The target was a PspA/IM30 family protein, or possibly one domain of it: MFGFIFGWGRKIRKLRKKWDRLREKALKKNEPLKSTILVKMDQIENNLRTLEERRSIARVERARLAKEIEIDLEGVKAMVKTKDEEFLQQQKVQTIRKQ

The starting binder was a nanobody (VHH) of 119 residues: DVQLVESGGGLVQAGGSLRLSCAASGFTLSDYQMYWGRQAPGKGREWVSGIISRGGKTAYASSVKGRFTISRDNAKNTLYLQMNNLKPEDTALYYCARVDLSGGPELYWGQGTQVTVSS

Folding the sequences together gives this model.
């Protein structure tokens, strides 16, 4: 019983530390990647604050939200490693589906 | 299906103005960060401007700041780029793009509209 409670607190603190470190890296990027990443990070922080501040979240929903934050932070980690020229040169083009 | 169609390009004299349009279909434009980019002959694609938040905050490349204005009309699902005081170095194929962050940073570009600025 106590292990579940303390385990979640430690996990939330680790997620916050990762968010903080990635934000420092994001602030060093050039536009457009800097602003693109920071908007995503603000969305992640809303979810992170929910975990940090809400005491009555059901255990299942807490686990789901923590996993969502984890996945999103891995995405941000990839973004901060991407160079602006690599980002802009992606060859994915929207095409009309042929009928 | 997602589609971006640029228009409004053309030939203009230096110092002139053009307004580009990007008609979006298959998604709600205001739900996404949107960019304008450009590609001059023999060069890589360059970012020009973006609407970078749901609140509509804008950003510009230093080379166009003060001359270009990005905007959107949510009722028409259309993105715009007003280009003033055009210079020959602005000659390029101009693209709009939707930014997709669901699985990582991905850009979905339109087909482009040509802008040619003569001296």
């Amino acid at each position: 019983m106590f292990g579940f409670i303390f385990g979640w607190g430690r996990k939330i603190r680790k997620l916050r530390k990762k968010w903080d470190r990635l934000r420092e890296k994001a602030l060093k990027k050039n536009e457009p990647l800097k602003s693109t990443i920071l908007v995503k990070m603000d969305q992640i922080e809303n979810n992170l604050r929910t975990l940090e501040e809400r005491r009555s979240i059901a255990r299942v929903e807490r686990a789901r939200l923590a996993k969502e934050i984890e996945i999103d932070l891995e995405g941000v980690k990839a973004m901060v490693k991407t160079k602006d020229e690599e980002f802009l040169q992606q060859q994915k083009v929207q095409t009309i589906r042929k009928q | 299906d997602v589609q971006l169609v640029e228009s409004g390009g053309g030939l203009v004299q230096a110092g002139g103005s053009l307004r580009l349009s990007c008609a979006a279909s298959g998604f709600t434009l205001s739900d996404y960060q949107m960019y304008w980019g450009r590609q001059a002959p023999g060069k890589g694609r360059e970012w020009v401007s973006g609407i970078i938040s749901r609140g509509g905050k804008t950003a510009y490349a230093s080379s166009v700041k003060g001359r270009f204005t990005i905007s959107r009309d949510n009722a028409k699902n259309t993105l715009y780029l007003q280009m003033n005081n055009l210079k020959p170095e602005d000659t390029a194929l101009y693209y709009c793009a939707r930014v997709d962050l669901s699985g990582g940073p991905e850009l979905y570009w339109g087909q482009g509209t040509q802008v040619t600025v003569s001296s």

The site had two parts. One lay along a target helix bearing P32, S35, T36 and K40. The other comprised the target's hydrophobic M79, F87 and L88 and the polar stretch from Q89 to Q94, most of it loop. The nanobody's CDR1 and CDR2 met the helix, CDR3 reached both parts, and framework residues, including R45, W47 and W109, extended the interface.

Residues are numbered sequentially along each chain, without an antibody numbering scheme. Each variant was built from, and compared with, the best design up to that point, called the reference. All structures and binding effects were computed, and experiments would be needed to confirm them.

The first variant carried L107F, in CDR3. The binder's L107 rested against target F87 and L88, and its backbone formed a hydrogen bond to target Q90. Predicted binding was much weaker. The variant could not be placed on the target with confidence, so its contacts were unknown. Phenylalanine is hydrophobic like leucine, but its broad, flat ring may have fitted poorly in a space occupied by a compact, branched side chain.

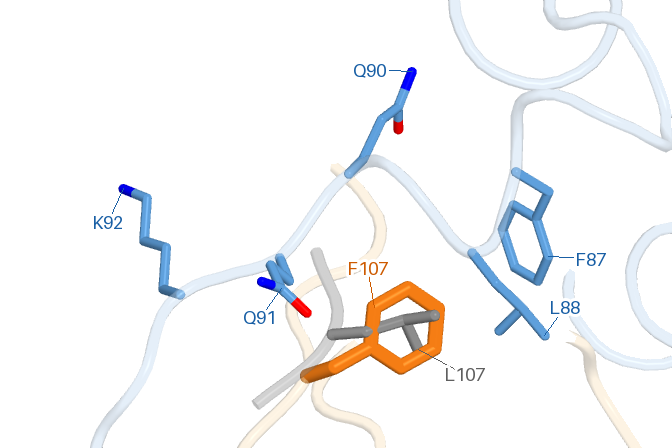
L107F near target F87, L88 and Q90, with the old side chain in gray, the new one in orange and target residues in blue. Throughout, dashed lines are the polar contacts of just the one model drawn; the text counts only contacts that most of the models share.

The next variant, Y35H/V99D, paired a CDR1 edit with a CDR3 edit. Binder Y35 lay against target P32 and F87 and hydrogen-bonded to target T36, which binder V99 only grazed. The pair was predicted to be severely damaging, and no reliable bound arrangement emerged. Histidine may have been too short to replace the tyrosine, or aspartate may have brought a charge into a sheltered spot, but the two effects could not be separated.

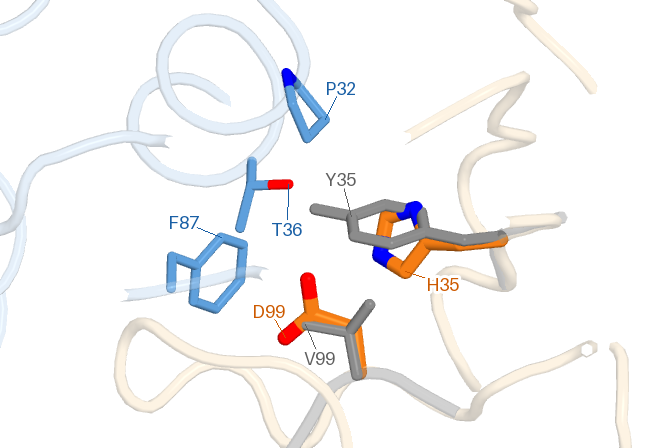
Y35H/V99D laid onto the earlier design's pose, with target P32, T36 and F87.

L107W put the largest aromatic side chain in place of the leucine beside target F87 and L88. It ranked worse than the reference, which was still the starting design. How it sat on the target was uncertain, although crowding by the double ring was a plausible cause.

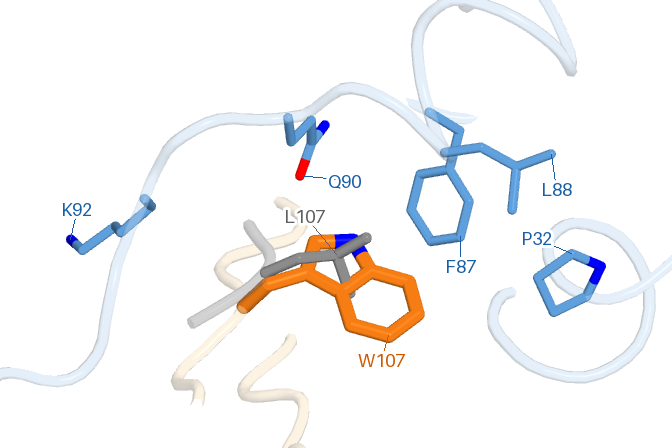
L107W with target P32, F87, L88, Q90 and K92.

L107A trimmed the same leucine, the partner of target F87 and L88, to a methyl group. This edit was expected to reduce affinity greatly. The modelled complex was too doubtful to interpret, but alanine would probably have left much of that hydrophobic surface uncovered. Excess bulk therefore could not be the only way to disturb this position.

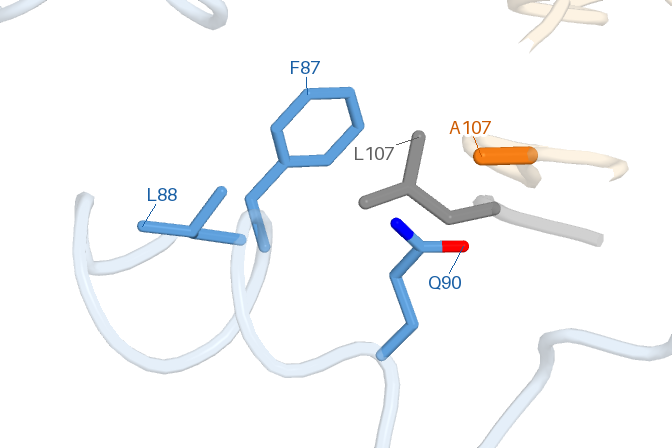
L107A beside target F87, L88 and Q90.

With L107M, the side chain facing target F87 and L88 stayed nonpolar and similar in volume but lost its branch. Predicted binding was weaker, again without a dependable pose. Methionine is more flexible than leucine and gives up more freedom when it packs, so the result suggested that shape mattered as well as size.

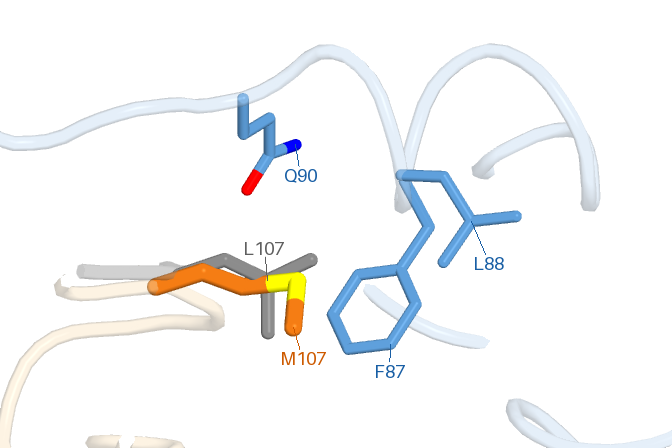
L107M beside target F87, L88 and Q90.

L107Y offered target F87 and L88 a ring with a hydroxyl group instead of the leucine they had touched. The variant ranked far worse, and its placement was unresolved. Tyrosine may have shared phenylalanine's difficulty with shape; the hydroxyl was not needed to explain the loss. The starting design remained the reference.

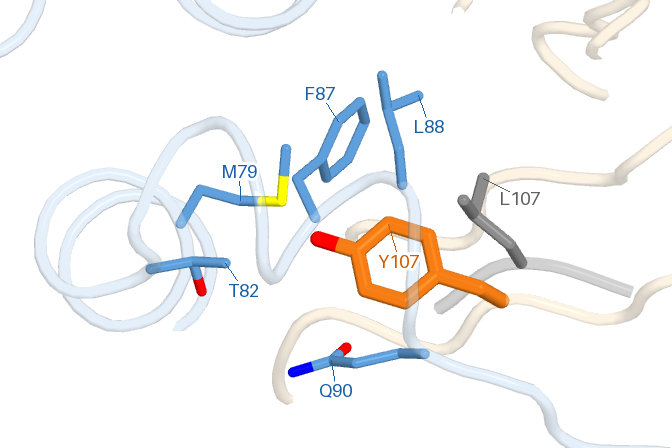
L107Y among target M79, T82, F87, L88 and Q90.

L101V/E106S shortened two CDR3 side chains. Binder L101 had touched target T36, K40 and M79, while binder E106 had lain against target K92 and formed a salt bridge with it. Together the edits were predicted to be advantageous, and the variant became the reference. V101 kept the contact with target K40, and S106 still touched target K92, without the salt bridge.

CDR1 also adjusted. Binder Q33 left target T36 to meet target V39 and hydrogen-bond to the backbone of target S35, and binder Y35 gained a hydrogen bond to the backbone of target P32. The smaller side chains may have let the nanobody settle more comfortably along the helix, although neither edit could be credited alone. An exposed salt bridge often contributes little, because water already stabilizes both charges.

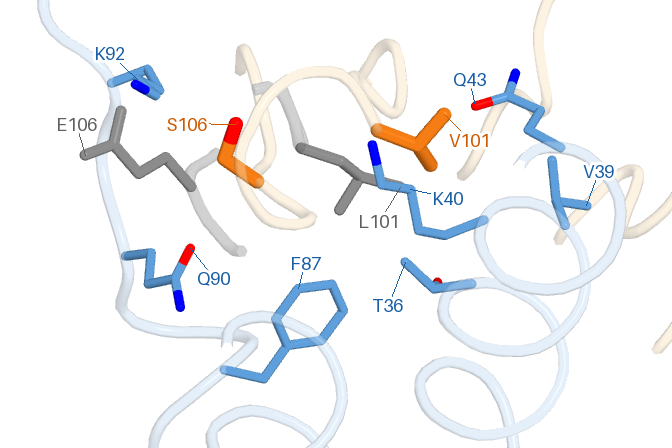
L101V/E106S with target residues including T36, K40 and K92.

P105F was made on this new reference, in which the binder's CDR3 proline touched target M79. The edit was expected to hurt and was not kept. The phenylalanine reached target I37, K40, M79 and F87, but binder Q33 and Y35 lost their hydrogen bonds to the target backbone at S35 and P32, respectively. The added packing apparently did not repay the disturbance to CDR1.

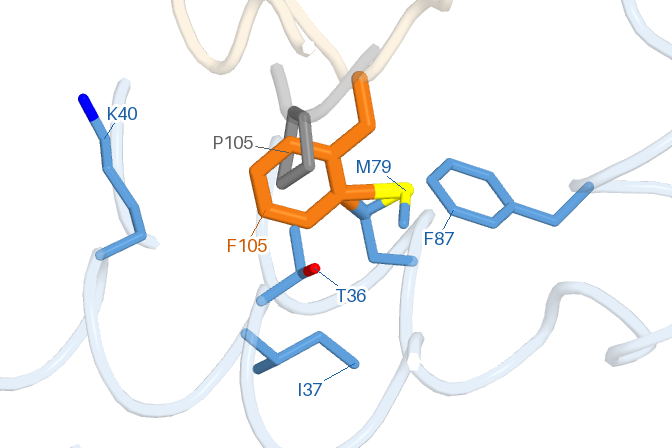
P105F with target T36, I37, K40, M79 and F87.

S106R replaced the small serine that touched target K92 with a long, positively charged side chain. It ranked worse. No trustworthy pose was obtained, so repulsion between the arginine and the target's lysine remained only a reasonable guess.

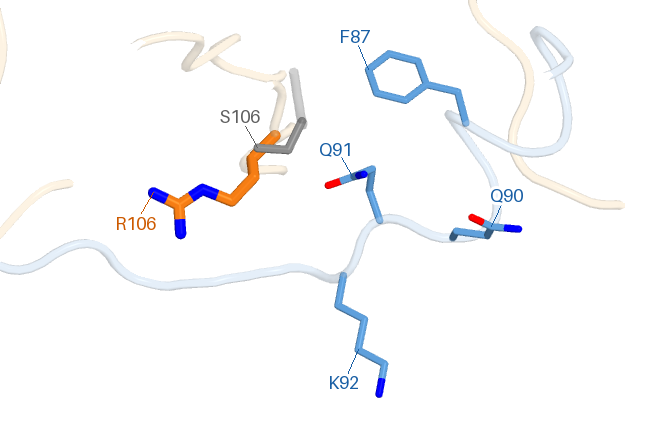
S106R near target F87, Q90, Q91 and K92.

L107F was then tried in the L101V/E106S background. Here the leucine still lay on target F87 and L88, but its backbone paired with that of target K92. The edit was predicted to be highly damaging, and the binder's position was once more uncertain. Shortening the neighboring residue had evidently not made a ring acceptable here.

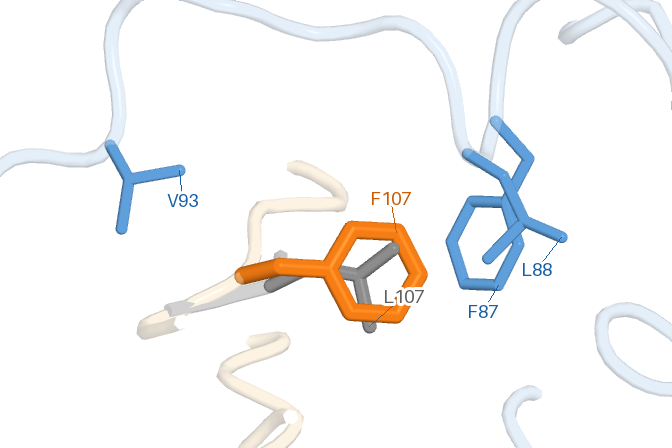
L107F with target F87, L88 and V93.

Q33L exchanged a polar CDR1 side chain for a nonpolar one. The glutamine had hydrogen-bonded to the backbone of target S35 and leaned on target V39. This edit was expected to enhance affinity, and it joined L101V/E106S in the reference. The leucine packed against both of those target residues.

Polar contacts appeared elsewhere: binder R45 hydrogen-bonded to the backbone of target L88, binder D100 formed a salt bridge with target K92, and the backbone of binder G103 bonded to target K40. Leucine probably suited the surface around the target's valine because it could cover it without the cost of stripping water from an amide.

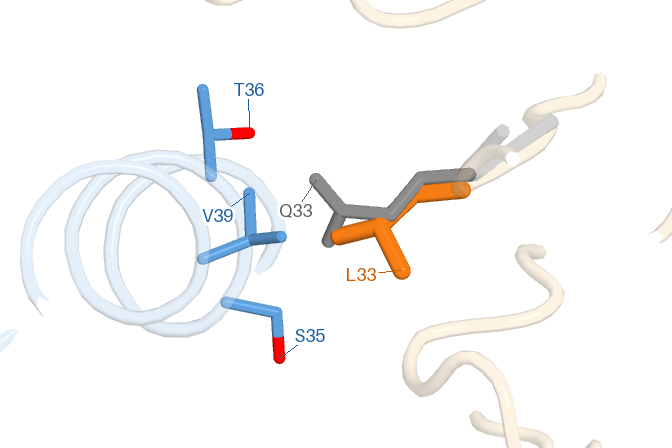
Q33L beside target S35, T36 and V39.

S102W/L107Y introduced two aromatic residues into CDR3. Binder S102 had only brushed target K40, while binder L107 rested on target F87 and shared a backbone hydrogen bond with target K92. Predicted binding was far weaker. The nanobody shifted on the target, bringing W102 against target Q43 and Y107 against target L88 and Q91.

Binder R45 and P105 gained contacts, but binder W47 lost target L88, and the links from binder D100 and G103 to the target's lysines disappeared. The tyrosine was the likelier cause, given its earlier result alone, although a contribution from the tryptophan could not be excluded.

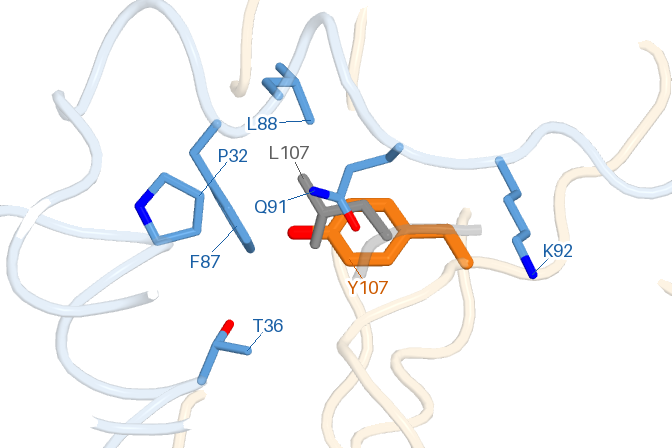
L107Y with target residues including F87, L88, Q91 and K92.

I52L moved the branch point of a CDR2 side chain that had packed against target E31 and S35. The variant ranked far worse. L52 made only glancing contact with target V39, and binder L33 lost its contact with target S35. Isoleucine branches next to the backbone, which may have placed its bulk where the start of the target helix could meet it. Even isomers need not be interchangeable at an interface.

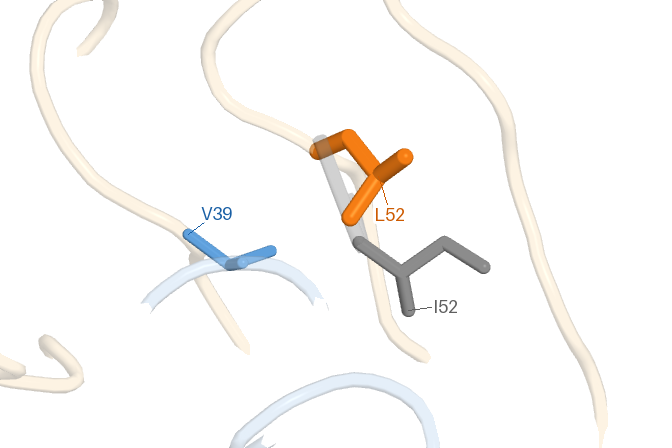
I52L and target V39, with the old binder laid onto the new pose.

P105F was next made in the reference containing Q33L, where the proline touched target K40 and M79. Predicted binding was stronger, and the edit was carried forward. The ring lay among target T36, I37, K40, V76, M79 and F87, bridging the two parts of the site. Binder L33 exchanged target S35 for T36, and binder Y35 gained packing against target F87 and L88. The hydrogen bond from binder Y35 to the backbone of target P32 was lost, as was the salt bridge from binder D100.

Only Q33L distinguished this variant from the earlier P105F variant, so the predicted value of the ring depended on binder position 33. A likely reason was that glutamine's hydrogen bond needed precise geometry, whereas leucine could slide along the helix and still pack as the ring settled in.

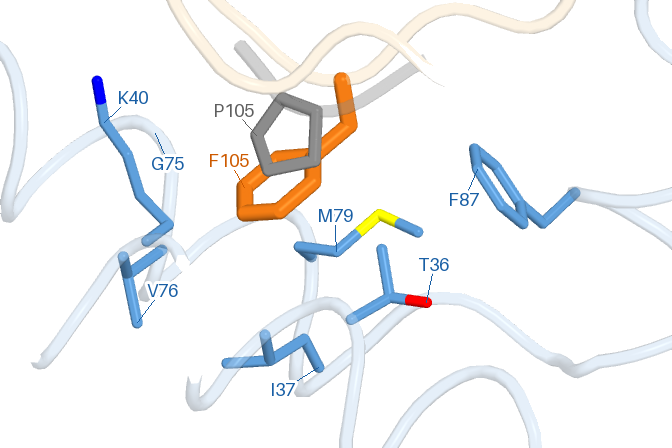
P105F with target T36, I37, K40, G75, V76, M79 and F87.

F105Y added a hydroxyl to the ring surrounded by target T36, I37, K40, V76, M79 and F87. It was expected to reduce affinity sharply. The tyrosine touched target M79, F87 and Q90, having lost the rest of the pocket. Binder L33, Y35 and R45 also lost contacts, though binder V2 and G103 gained some. The largely nonpolar pocket probably lacked room or a hydrogen-bonding partner for the hydroxyl, displacing the ring.

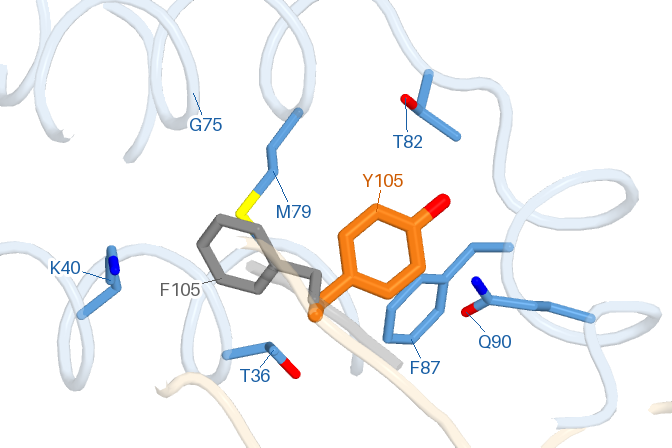
F105Y with target residues including T36, K40, M79, F87 and Q90.

Y35M substituted a flexible chain for the binder tyrosine that lay against target P32, F87 and L88 and hydrogen-bonded to target T36. The edit was predicted to be damaging. Of those partners, methionine retained only P32. Binder I52 and V99 picked up contacts, but binder L33 parted from target T36, binder F105 from target F87, and the backbone of binder S102 from target K40. The tyrosine thus seemed both to span the site and to support its neighbors.

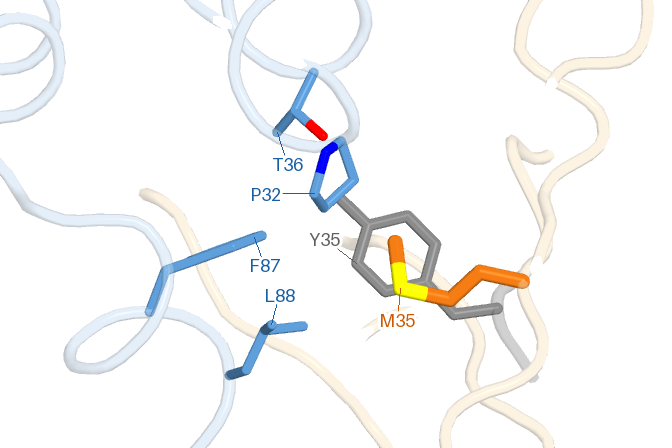
Y35M near target P32, T36, F87 and L88.

The best design overall carried Q33L/L101V/P105F/E106S. It ranked far better than the starting nanobody, and its interface was predicted with confidence.

Its sequence was: DVQLVESGGGLVQAGGSLRLSCAASGFTLSDYLMYWGRQAPGKGREWVSGIISRGGKTAYASSVKGRFTISRDNAKNTLYLQMNNLKPEDTALYYCARVDVSGGFSLYWGQGTQVTVSS

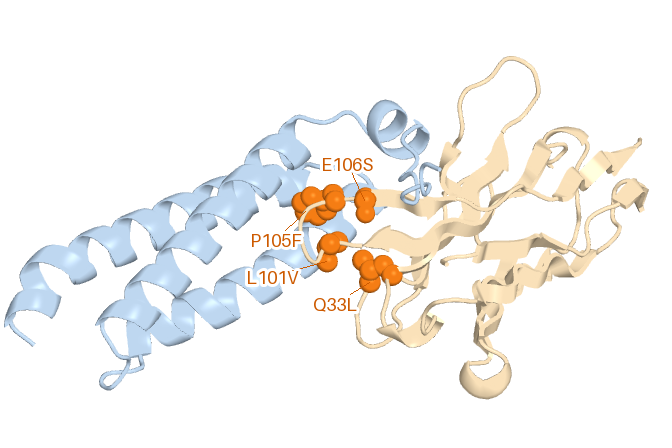
The whole final complex, with the target in pale blue, the binder in pale orange and the side chains changed by Q33L/L101V/P105F/E106S as orange spheres.

Against this target, the predictions favored a closely fitted hydrophobic center. In the binder, that meant leucine at 33 against target T36 and V39 and, together with it, phenylalanine at 105 in the pocket lined by target I37, V76, M79 and F87. Three original binder residues were preferred to every replacement tried: tyrosine at 35 for packing and a hydrogen bond to target T36, isoleucine at 52 against target S35, and leucine at 107 against target F87 and L88. Beside target K40 and K92, the binder's small V101 and S106 were favored as a pair. Binder R45, Y108 and W109 hydrogen-bonded along the target stretch from L88 to Q94, and binder W47 covered target E31, P32 and L88, although none of these was tested by an edit.

The predictions disfavored aromatic rings, alanine or methionine at binder position 107, leucine at 52, methionine at 35, and arginine at 106 next to the target's lysine. At binder position 105, they argued against a hydroxyl on the ring, and against phenylalanine itself while position 33 remained glutamine.